Designing a minibinder against an MmcQ/YjbR family protein

A phenylalanine on a loop, next to a proline and close to a second phenylalanine, gave this site an aromatic edge. The target was an MmcQ/YjbR family DNA-binding protein from Odoribacter, and the binder was a helical protein of 92 residues. Every structure and outcome here came from computational prediction, and none was confirmed by experiment.

Target sequence: MNIEELREYCLSLKNVTESFPFRNFSPNDVLVFKVENKMFLLTDLNAGELAVTLKCGTESVADLAEYWRAVERARMPGWMVLYLNRDMSGKEIKQWIFRSYQEVIQALPLKVRIKYKDNIDRG

Starting binder: QEIEELAKRFLKALDNDDDKDLIKLYKEVEKEAKEKNSSFIEELLDLVFIAMEFMHKLLKGGPPPPPGGSSWKKALTKAIEQFLEEYKKKQQ

Here is the predicted structure of the unmutated complex.
Amino acid sequence: MNIEELREYCLSLKNVTESFPFRNFSPNDVLVFKVENKMFLLTDLNAGELAVTLKCGTESVADLAEYWRAVERARMPGWMVLYLNRDMSGKEIKQWIFRSYQEVIQALPLKVRIKYKDNIDRG
Amino acid sequence: QEIEELAKRFLKALDNDDDKDLIKLYKEVEKEAKEKNSSFIEELLDLVFIAMEFMHKLLKGGPPPPPGGSSWKKALTKAIEQFLEEYKKKQQ
């Protein structure tokens, strides 16, 4: 999966926005995707190997990293790093992205979550 | 004022070498942001989160920063300073 495919998939999800929070302060190009103004995916476009940081809920990152060369620890608990061009398929990567997106939605108040009711059963 | 004190705490914690203090501070402030429903505190937390993840990757052998943008600490400092400037404008 390349950056254009990543952007296309993330922006196809309901109410997703993209931003570059550091564009004015450094030559660093960090791309962030949000839903309801909450981050669910971020990536460093200046990194040598394309990877994303996304939410993984209660999953054991250590167990996933034993199974997938694509998986590494993120700094924050409840998040992990996925390398987009290792041993994980584009389909599997999209499933993890959608799961991160849904985890943000599930943490929202009910009045907000109802906008996404038909997405819950499709993951 | 409260947001300025939080930003100063994060900047001071960045001078430390140990990420455990940064993660602890982040989680503490995240709890306060949720309780107060403050979008400004959430924006500050996003900046800190992103910078911590970048520093983590650099320590694990990621590519060096470009010349003139030598560290994520410097980039985060400038981002927090501009965030505070914009916050002060909205309070007027």
């Amino acid at each position: 999966m390349n950056i254009e495919e990543l952007r296309e998939y993330c922006l196809s999800l309901k109410n997703v926005t993209e931003s570059f929070p550091f564009r004015n302060f450094s030559p660093n190009d960090v791309l962030v995707f949000k839903v309801e103004n909450k981050m669910f995916l971020l990536t460093d476009l200046n990194a040598g190997e394309l990877a994303v940081t996304l939410k993984c809920g209660t999953e054991s990152v250590a167990d996933l990293a034993e199974y997938w060369r694509a998986v590494e620890r993120a700094r924050m608990p409840g998040w992990m790093v996925l390398y987009l061009n290792r041993d994980m398929s584009g389909k599997e990567i999209k499933q993890w992205i959608f799961r991160s997106y849904q985890e943000v939605i599930q943490a929202l108040p009910l009045k907000v979550r109802i906008k996404y009711k038909d997405n819950i059963d499709r993951g | 004022q409260e947001i300025e004190e939080l930003a100063k705490r994060f900047l001071k914690a960045l001078d430390n070498d140990d990420d455990k203090d940064l993660i602890k501070l982040y989680k503490e402030v995240e709890k306060e942001a949720k309780e107060k429903n403050s979008s400004f505190i959430e924006e500050l937390l996003d900046l800190v989160f992103i910078a911590m993840e970048f520093m983590h990757k650099l320590l694990k052998g990621g590519p060096p920063p470009p010349p003139g943008g030598s560290s994520w600490k410097k980039a985060l400092t400038k981002a927090i300073e501009q965030f505070l400037e914009e916050y002060k404008k909205k309070q007027q």

The binder's third helix lay across the target's strands, while its second and fourth helices met the flanking loops. Each round was compared with the baseline, the best design up to that point.

1. The first round changed binder isoleucine 50 to valine and phenylalanine 54 to leucine. Ile50 had touched target Pro21, Phe22, Val30, Val32 and Met39, and Phe54 had touched target Val30 and Asp44. The variant's predicted affinity was similar, so the baseline stayed. Valine kept only target Phe22 and Val30, while leucine added target Leu42, perhaps offsetting the loss.

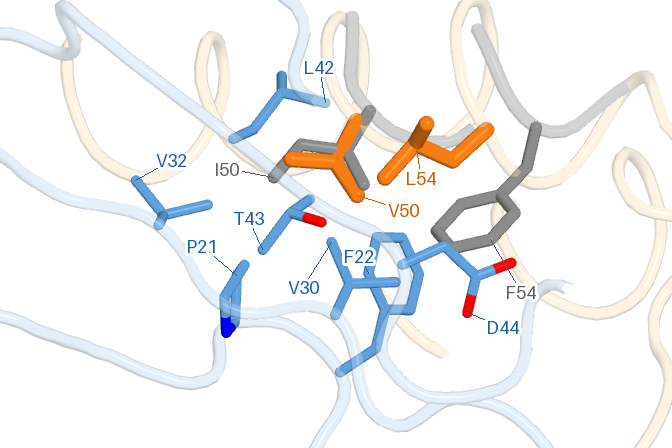
Binder isoleucine 50 to valine and phenylalanine 54 to leucine near target Phe22, Val30 and Asp44, with old side chains gray, new ones orange and target residues blue. Here and below, any dashes link polar atoms that lie close in one sampled model; the text goes by what most predictions agree on, which may be fewer bonds.

2. Binder phenylalanine 49 to tryptophan came with glutamate 53 to aspartate. Phe49 had sat among target Met39, Leu42, Met76 and Trp79, and Glu53 had hydrogen-bonded to the backbone of target Arg75. Introducing the pair brought a predicted decline in binding, and it was dropped. Tryptophan added target Thr53 and aspartate kept the hydrogen bond, so the contacts did not explain the decline.

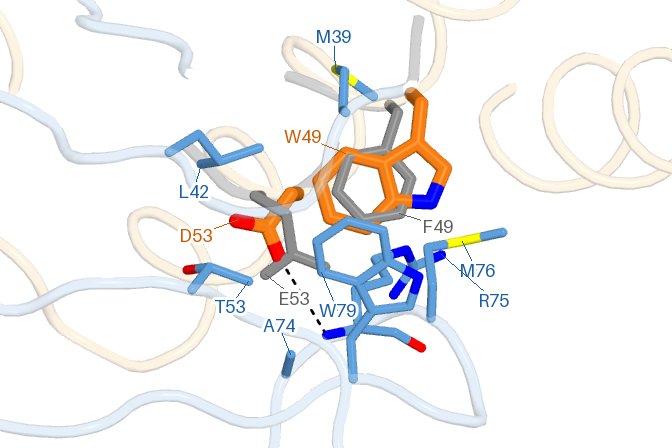
Binder phenylalanine 49 to tryptophan and glutamate 53 to aspartate, with target Met39, Leu42, Arg75 and Trp79.

3. Binder glutamate 53 to leucine altered that same backbone partner, and leucine 76 to isoleucine altered a neighbor of target Phe22. The computed verdict was a probable impairment, leaving the baseline in place. Isoleucine still met Phe22, while Leu53 lay against target Leu42 and Thr53. Its hydrocarbon side chain could not hydrogen-bond, and the new packing may have been too little compensation.

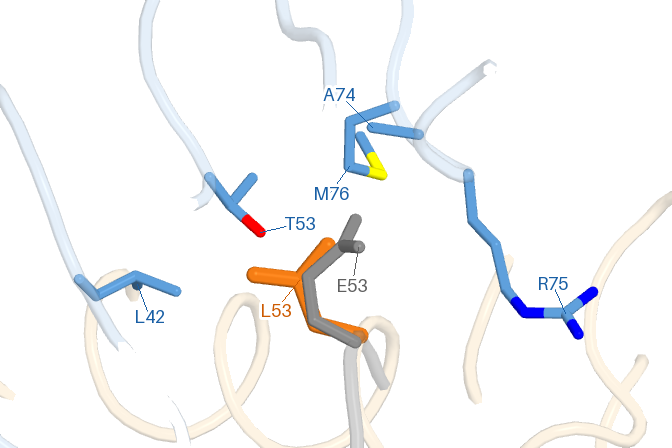
Binder glutamate 53 to leucine, with target Leu42, Thr53 and Arg75.

4. Binder isoleucine 23 to glutamine was paired with lysine 78 to histidine. The old residues had rested on target Met76 and Phe25, respectively. With both applied, predicted binding stayed flat, and neither was kept. Glutamine left Met76 and only grazed target Arg75, while histidine remained on Phe25. The Met76 contact from this position seemed dispensable here.

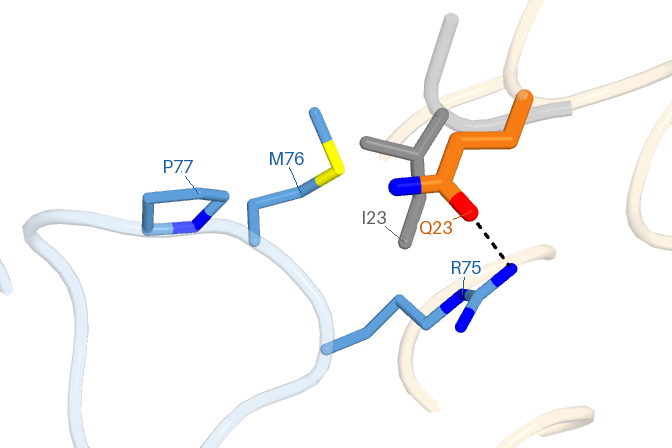
Binder isoleucine 23 to glutamine, with target Arg75, Met76 and Pro77.

5. Binder leucine 47 to isoleucine and glutamine 82 to phenylalanine replaced residues touching target Phe22 and Phe25, respectively. This form was predicted to grip just as tightly, and the baseline stood. Both contacts survived, and Phe82 added target Asn24. Binder Trp72 and Leu76 slipped off Phe22, however, possibly cancelling any gain.

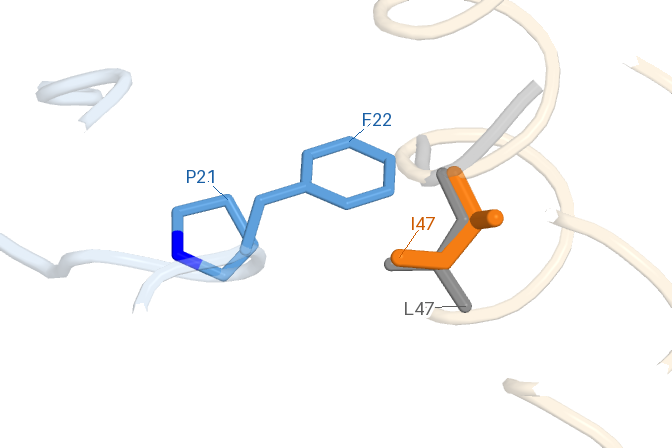
Binder leucine 47 to isoleucine, with target Pro21 and Phe22.

6. Binder phenylalanine 49 to leucine, in the hydrophobic pocket around target Met39 and Trp79, accompanied lysine 78 to tryptophan, beside target Phe25. The substitutions spared predicted affinity but were not adopted. Leucine reached the same pocket residues, suggesting that an aromatic ring was not essential there. Tryptophan touched target Asn24 and Phe25, while binder Ala79 lost Phe25.

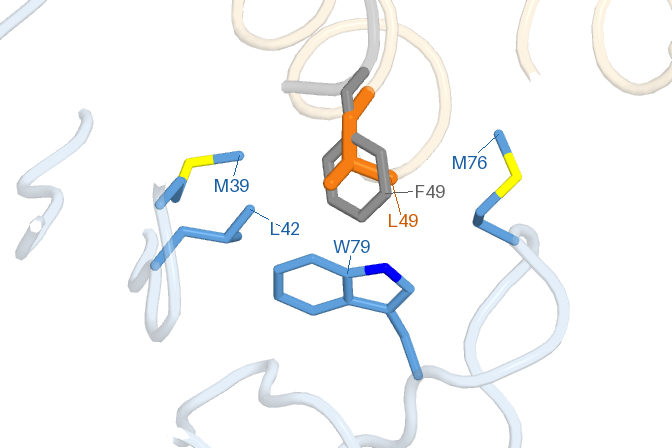
Binder phenylalanine 49 to leucine, with target Met39, Leu42, Met76 and Trp79.

7. Binder proline 63 to glutamate changed a loop residue with no lasting target contact, and leucine 76 to methionine changed one touching target Phe22. Modelled affinity was similar, and the baseline remained. Neither new side chain held on to the target, which suggested that binder Leu76 had contributed little.

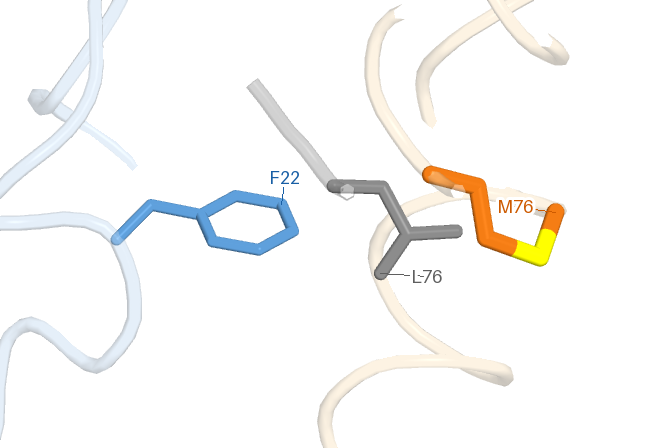
Binder leucine 76 to methionine, with target Phe22.

8. Binder glutamate 53 to methionine was tried with phenylalanine 54 to isoleucine. The originals had met the backbone of target Arg75 and the Val30–Asp44 surface, respectively. The pair produced no shift in predicted binding and was set aside. Isoleucine kept the old contacts, and methionine spread over target Leu42, Thr53, Ala74, Met76 and Trp79. Reaching further than leucine had, it may have repaid the lost hydrogen bond.

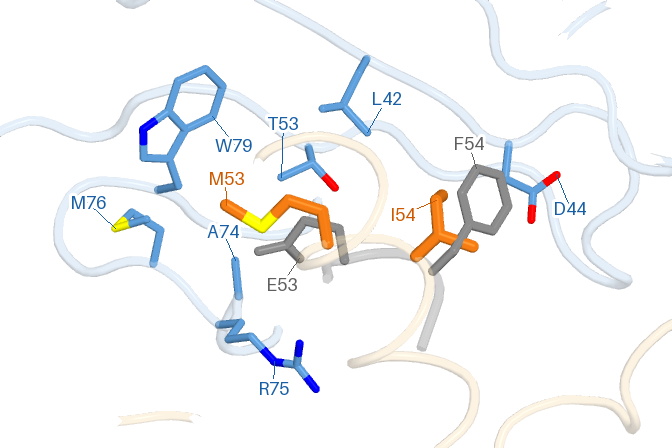
Binder glutamate 53 to methionine and phenylalanine 54 to isoleucine, with target Leu42, Asp44, Arg75 and Trp79.

9. This round changed binder lysine 27 to leucine, methionine 55 to tyrosine, glycine 69 to aspartate and alanine 79 to proline. Lys27 had brushed target Met76 and Pro77, Met55 had brushed target Arg75, Gly69 had no stable contact, and Ala79 had touched target Phe25. The prediction was a probable wash, so nothing was retained. Leucine settled on Met76 and proline on target Phe22 and Phe25, while tyrosine and aspartate found no steady partner. Binder Leu47, Trp72 and Leu76 lost Phe22, perhaps balancing the gains.

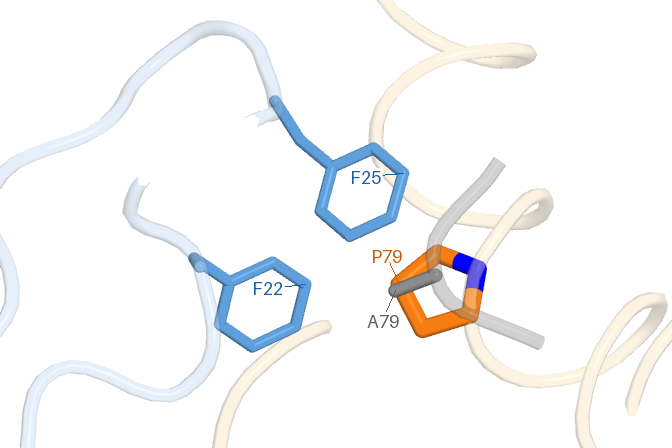
Binder alanine 79 to proline, with target Phe22 and Phe25.

10. Binder methionine 52 to alanine came with phenylalanine 54 to tryptophan. Met52 had touched target Met76 and hydrogen-bonded through its backbone to target Arg75, and Phe54 had lain on target Val30 and Asp44. With these applied, predicted binding went up, and the variant became the baseline. Tryptophan touched target Phe22 and Val30 and hydrogen-bonded to Asp44, while alanine made only glancing contact. The binder also shifted, bringing its Pro66 to target Asn46. An indole offers both a broad nonpolar face and an NH donor, which plausibly suited this mixed surface, although the smaller alanine may also have helped.

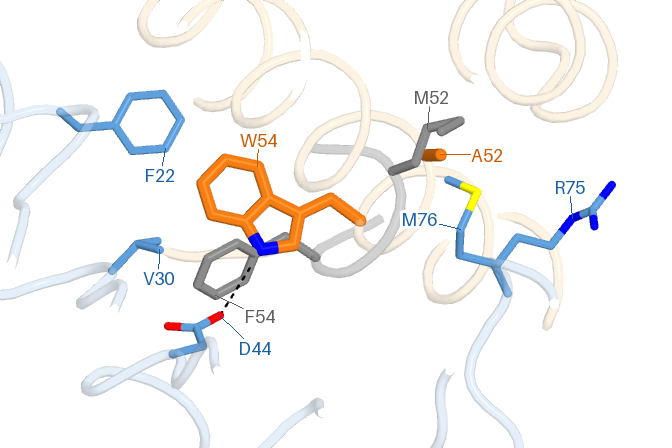
Binder phenylalanine 54 to tryptophan and methionine 52 to alanine, with target Phe22, Val30, Asp44 and Arg75.

11. Binder phenylalanine 49 to tyrosine, in the pocket that now included target Thr53, was joined by alanine 79 to valine, now against target Phe22. This form was predicted to grip far less tightly and was discarded. No reliable bound arrangement emerged, so its contacts could not be read. A hydroxyl buried among nonpolar residues could have been costly, as could a branched valine in a tight helical position.

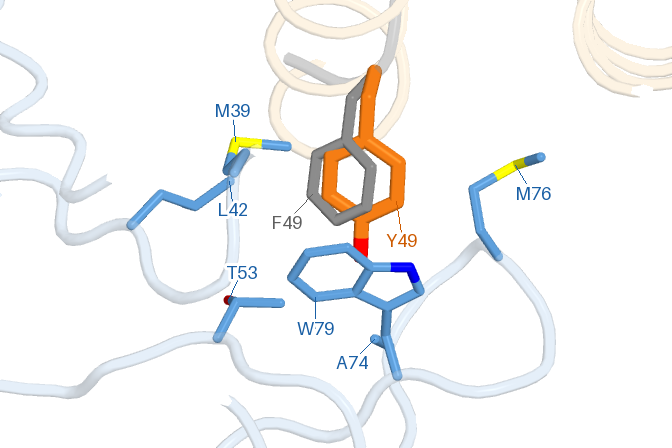
Binder phenylalanine 49 to tyrosine, with target Met39, Leu42, Thr53 and Trp79.

12. Binder leucine 58 to tyrosine and lysine 78 to leucine replaced residues with no persistent target contact in this baseline. The substitutions boosted predicted affinity, and both were carried forward. Tyr58 stayed clear, but Leu78 and binder Gln82 met target Phe25, and binder Ile23 reached target Pro77. Nonpolar cover for Phe25 was a plausible cause, although histidine and tryptophan had touched it without a net gain in earlier pairs, before the binder shifted.

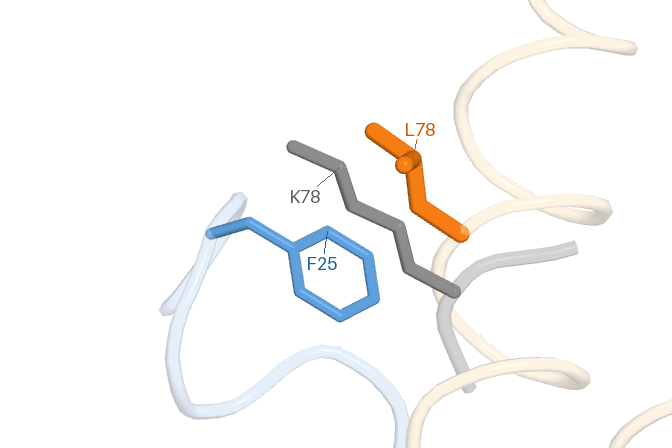
Binder lysine 78 to leucine, with target Phe25.

13. Binder isoleucine 23 to aspartate was combined with glutamate 42 to threonine. Ile23 had touched target Arg75, Met76 and Pro77, and Glu42 had touched target Asn37 and formed a salt bridge with target Lys38. Predicted affinity was far lower, and the baseline held. Aspartate gained a salt bridge to Arg75 but gave up the packing, threonine kept only Asn37, and binder Trp54 lost its hydrogen bond. Since glutamine had been tolerated at binder position 23, the added charge or the missing Lys38 bridge seemed likelier causes than lost packing alone.

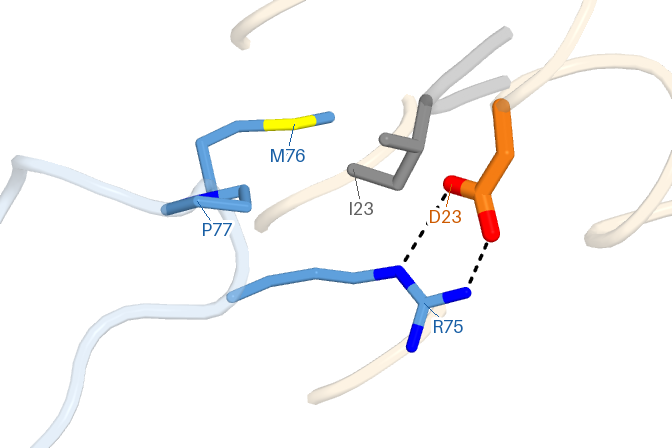
Binder isoleucine 23 to aspartate, with target Arg75, Met76 and Pro77.

14. This round changed binder aspartate 19 to glutamate, serine 39 to asparagine, leucine 47 to tyrosine and alanine 75 to leucine. Asp19 had formed a salt bridge with target Arg75, Ser39 had grazed target Asn37, Leu47 had touched target Phe22, and Ala75 had grazed target Phe22 and Phe25. Introducing them improved predicted binding and set a new baseline. Glutamate kept the bridge and added packing on Arg75, and asparagine hydrogen-bonded to Asn37. Tyrosine lay on target Pro21 and Phe22 and hydrogen-bonded to the Pro21 backbone, while leucine packed against both phenylalanines. Each longer side chain apparently closed a gap, but none could be credited alone.

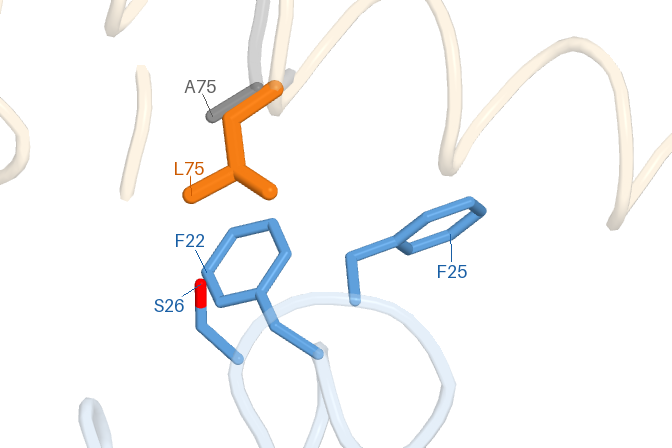
Binder alanine 75 to leucine, with target Phe22, Phe25 and Ser26.

15. Binder glutamate 53 to aspartate was paired with leucine 75 to glutamate. Glu53 had touched target Ala74 and hydrogen-bonded to the backbone at target Arg75 and Met76, and Leu75 had covered target Phe22 and Phe25. The prediction was a severe impairment, and the pair was rejected. Aspartate, one carbon shorter, lost those bonds, and Glu75 kept only Phe25. Short reach and a charge beside aromatic rings probably both hurt.

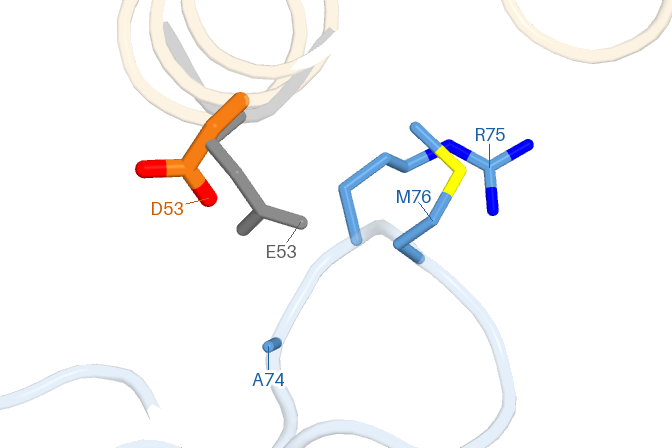
Binder glutamate 53 to aspartate, with target Ala74, Arg75 and Met76.

16. Binder glutamate 19 to leucine replaced a salt-bridge partner of target Arg75, and leucine 75 to glutamate again replaced the residue on target Phe22 and Phe25. With both applied, predicted binding went down, so the baseline stayed. Leu19 touched Arg75 without the charge pairing, and Glu75 scarcely reached either ring. The milder decline suggested that shortening binder Glu53 had cost more than removing this bridge.

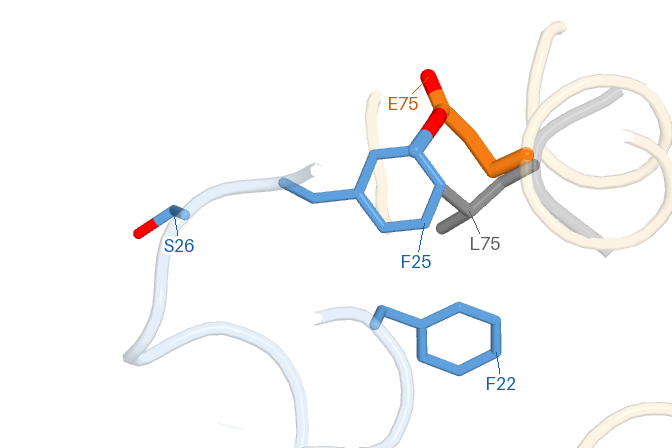
Binder leucine 75 to glutamate, with target Phe22, Phe25 and Ser26.

17. The substitutions were binder tyrosine 26 to leucine, glutamate 42 to methionine, aspartate 46 to asparagine and proline 66 to glycine. Tyr26 had touched target Met76, Glu42 and Asp46 had formed salt bridges with target Lys38 and Lys34, and Pro66 had touched target Asp44 and Asn46. This form was predicted to grip far less tightly and was not kept. Its placement was too uncertain to assign contacts. Neutralizing both lysine partners was a plausible cause, though the other substitutions could have contributed.

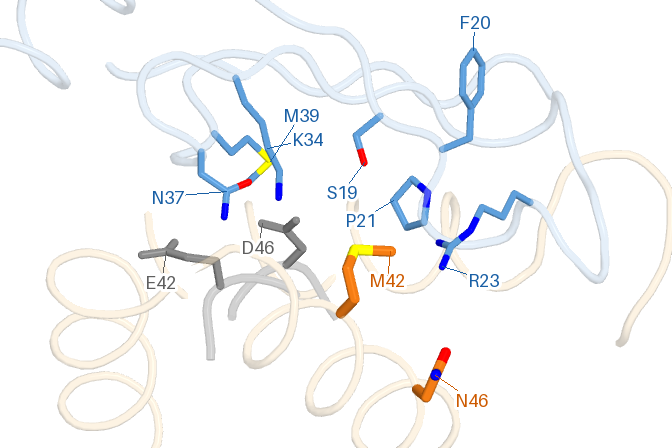
Binder glutamate 42 to methionine and aspartate 46 to asparagine, laid onto the earlier design's pose near target Lys34, Asn37 and Met39.

18. Binder asparagine 39 to aspartate came with tryptophan 54 to leucine. Asn39 had hydrogen-bonded to target Asn37, and Trp54 had touched target Phe22 and Val30 and hydrogen-bonded to target Asp44. The substitutions greatly compromised predicted affinity and were dropped. Both hydrogen bonds vanished, and leucine touched only Asp44. Binder Lys57 and Tyr58 formed new polar links to Asp44, evidently too little to compensate. Leucine had earlier stood in for phenylalanine, but apparently could not supply what tryptophan added, although the aspartate may have shared the blame.

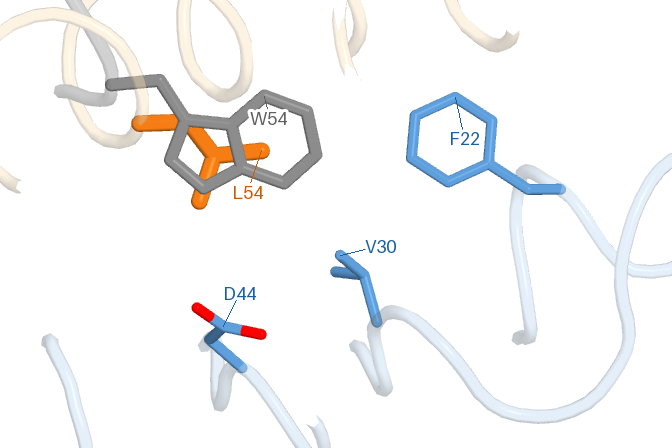
Binder tryptophan 54 to leucine, with target Phe22, Val30 and Asp44.

The best design was that of round 14, which also carried the substitutions of rounds 10 and 12. It was predicted to bind far better than the start, with a confidently modelled interface.

Final binder: QEIEELAKRFLKALDNDDEKDLIKLYKEVEKEAKEKNSNFIEELLDYVFIAAEWMHKYLKGGPPPPPGGSSWKKLLTLAIEQFLEEYKKKQQ

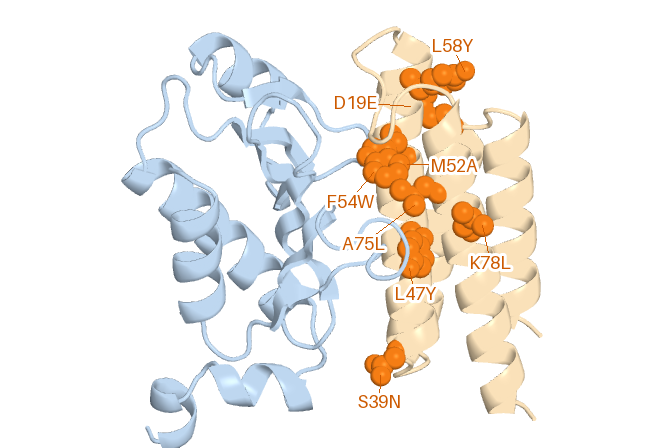
The final complex, with the target pale blue, the binder pale orange and side chains that differ from the start as orange spheres.

For the core of this site, the predictions favored a nonpolar residue such as phenylalanine at binder position 49, in the pocket of target Met39, Leu42, Met76 and Trp79. Beside it they favored binder Trp54, spanning target Phe22, Val30 and Asp44, and binder Glu53, long enough to reach the backbone of target Arg75 and Met76. On the aromatic loop, they favored binder Tyr47 against target Pro21 and Phe22, with leucines at binder positions 75 and 78 covering target Phe25. Around the rim, they favored acids at binder positions 19, 42 and 46, facing target Arg75, Lys38 and Lys34, and binder Asn39 facing target Asn37.

The predictions disfavored variants that shortened binder Glu53 or Trp54, put tyrosine or tryptophan at position 49, placed an acid at position 23 or 75, or removed the rim's salt bridges. Because substitutions always came in groups, each preference remained an inference.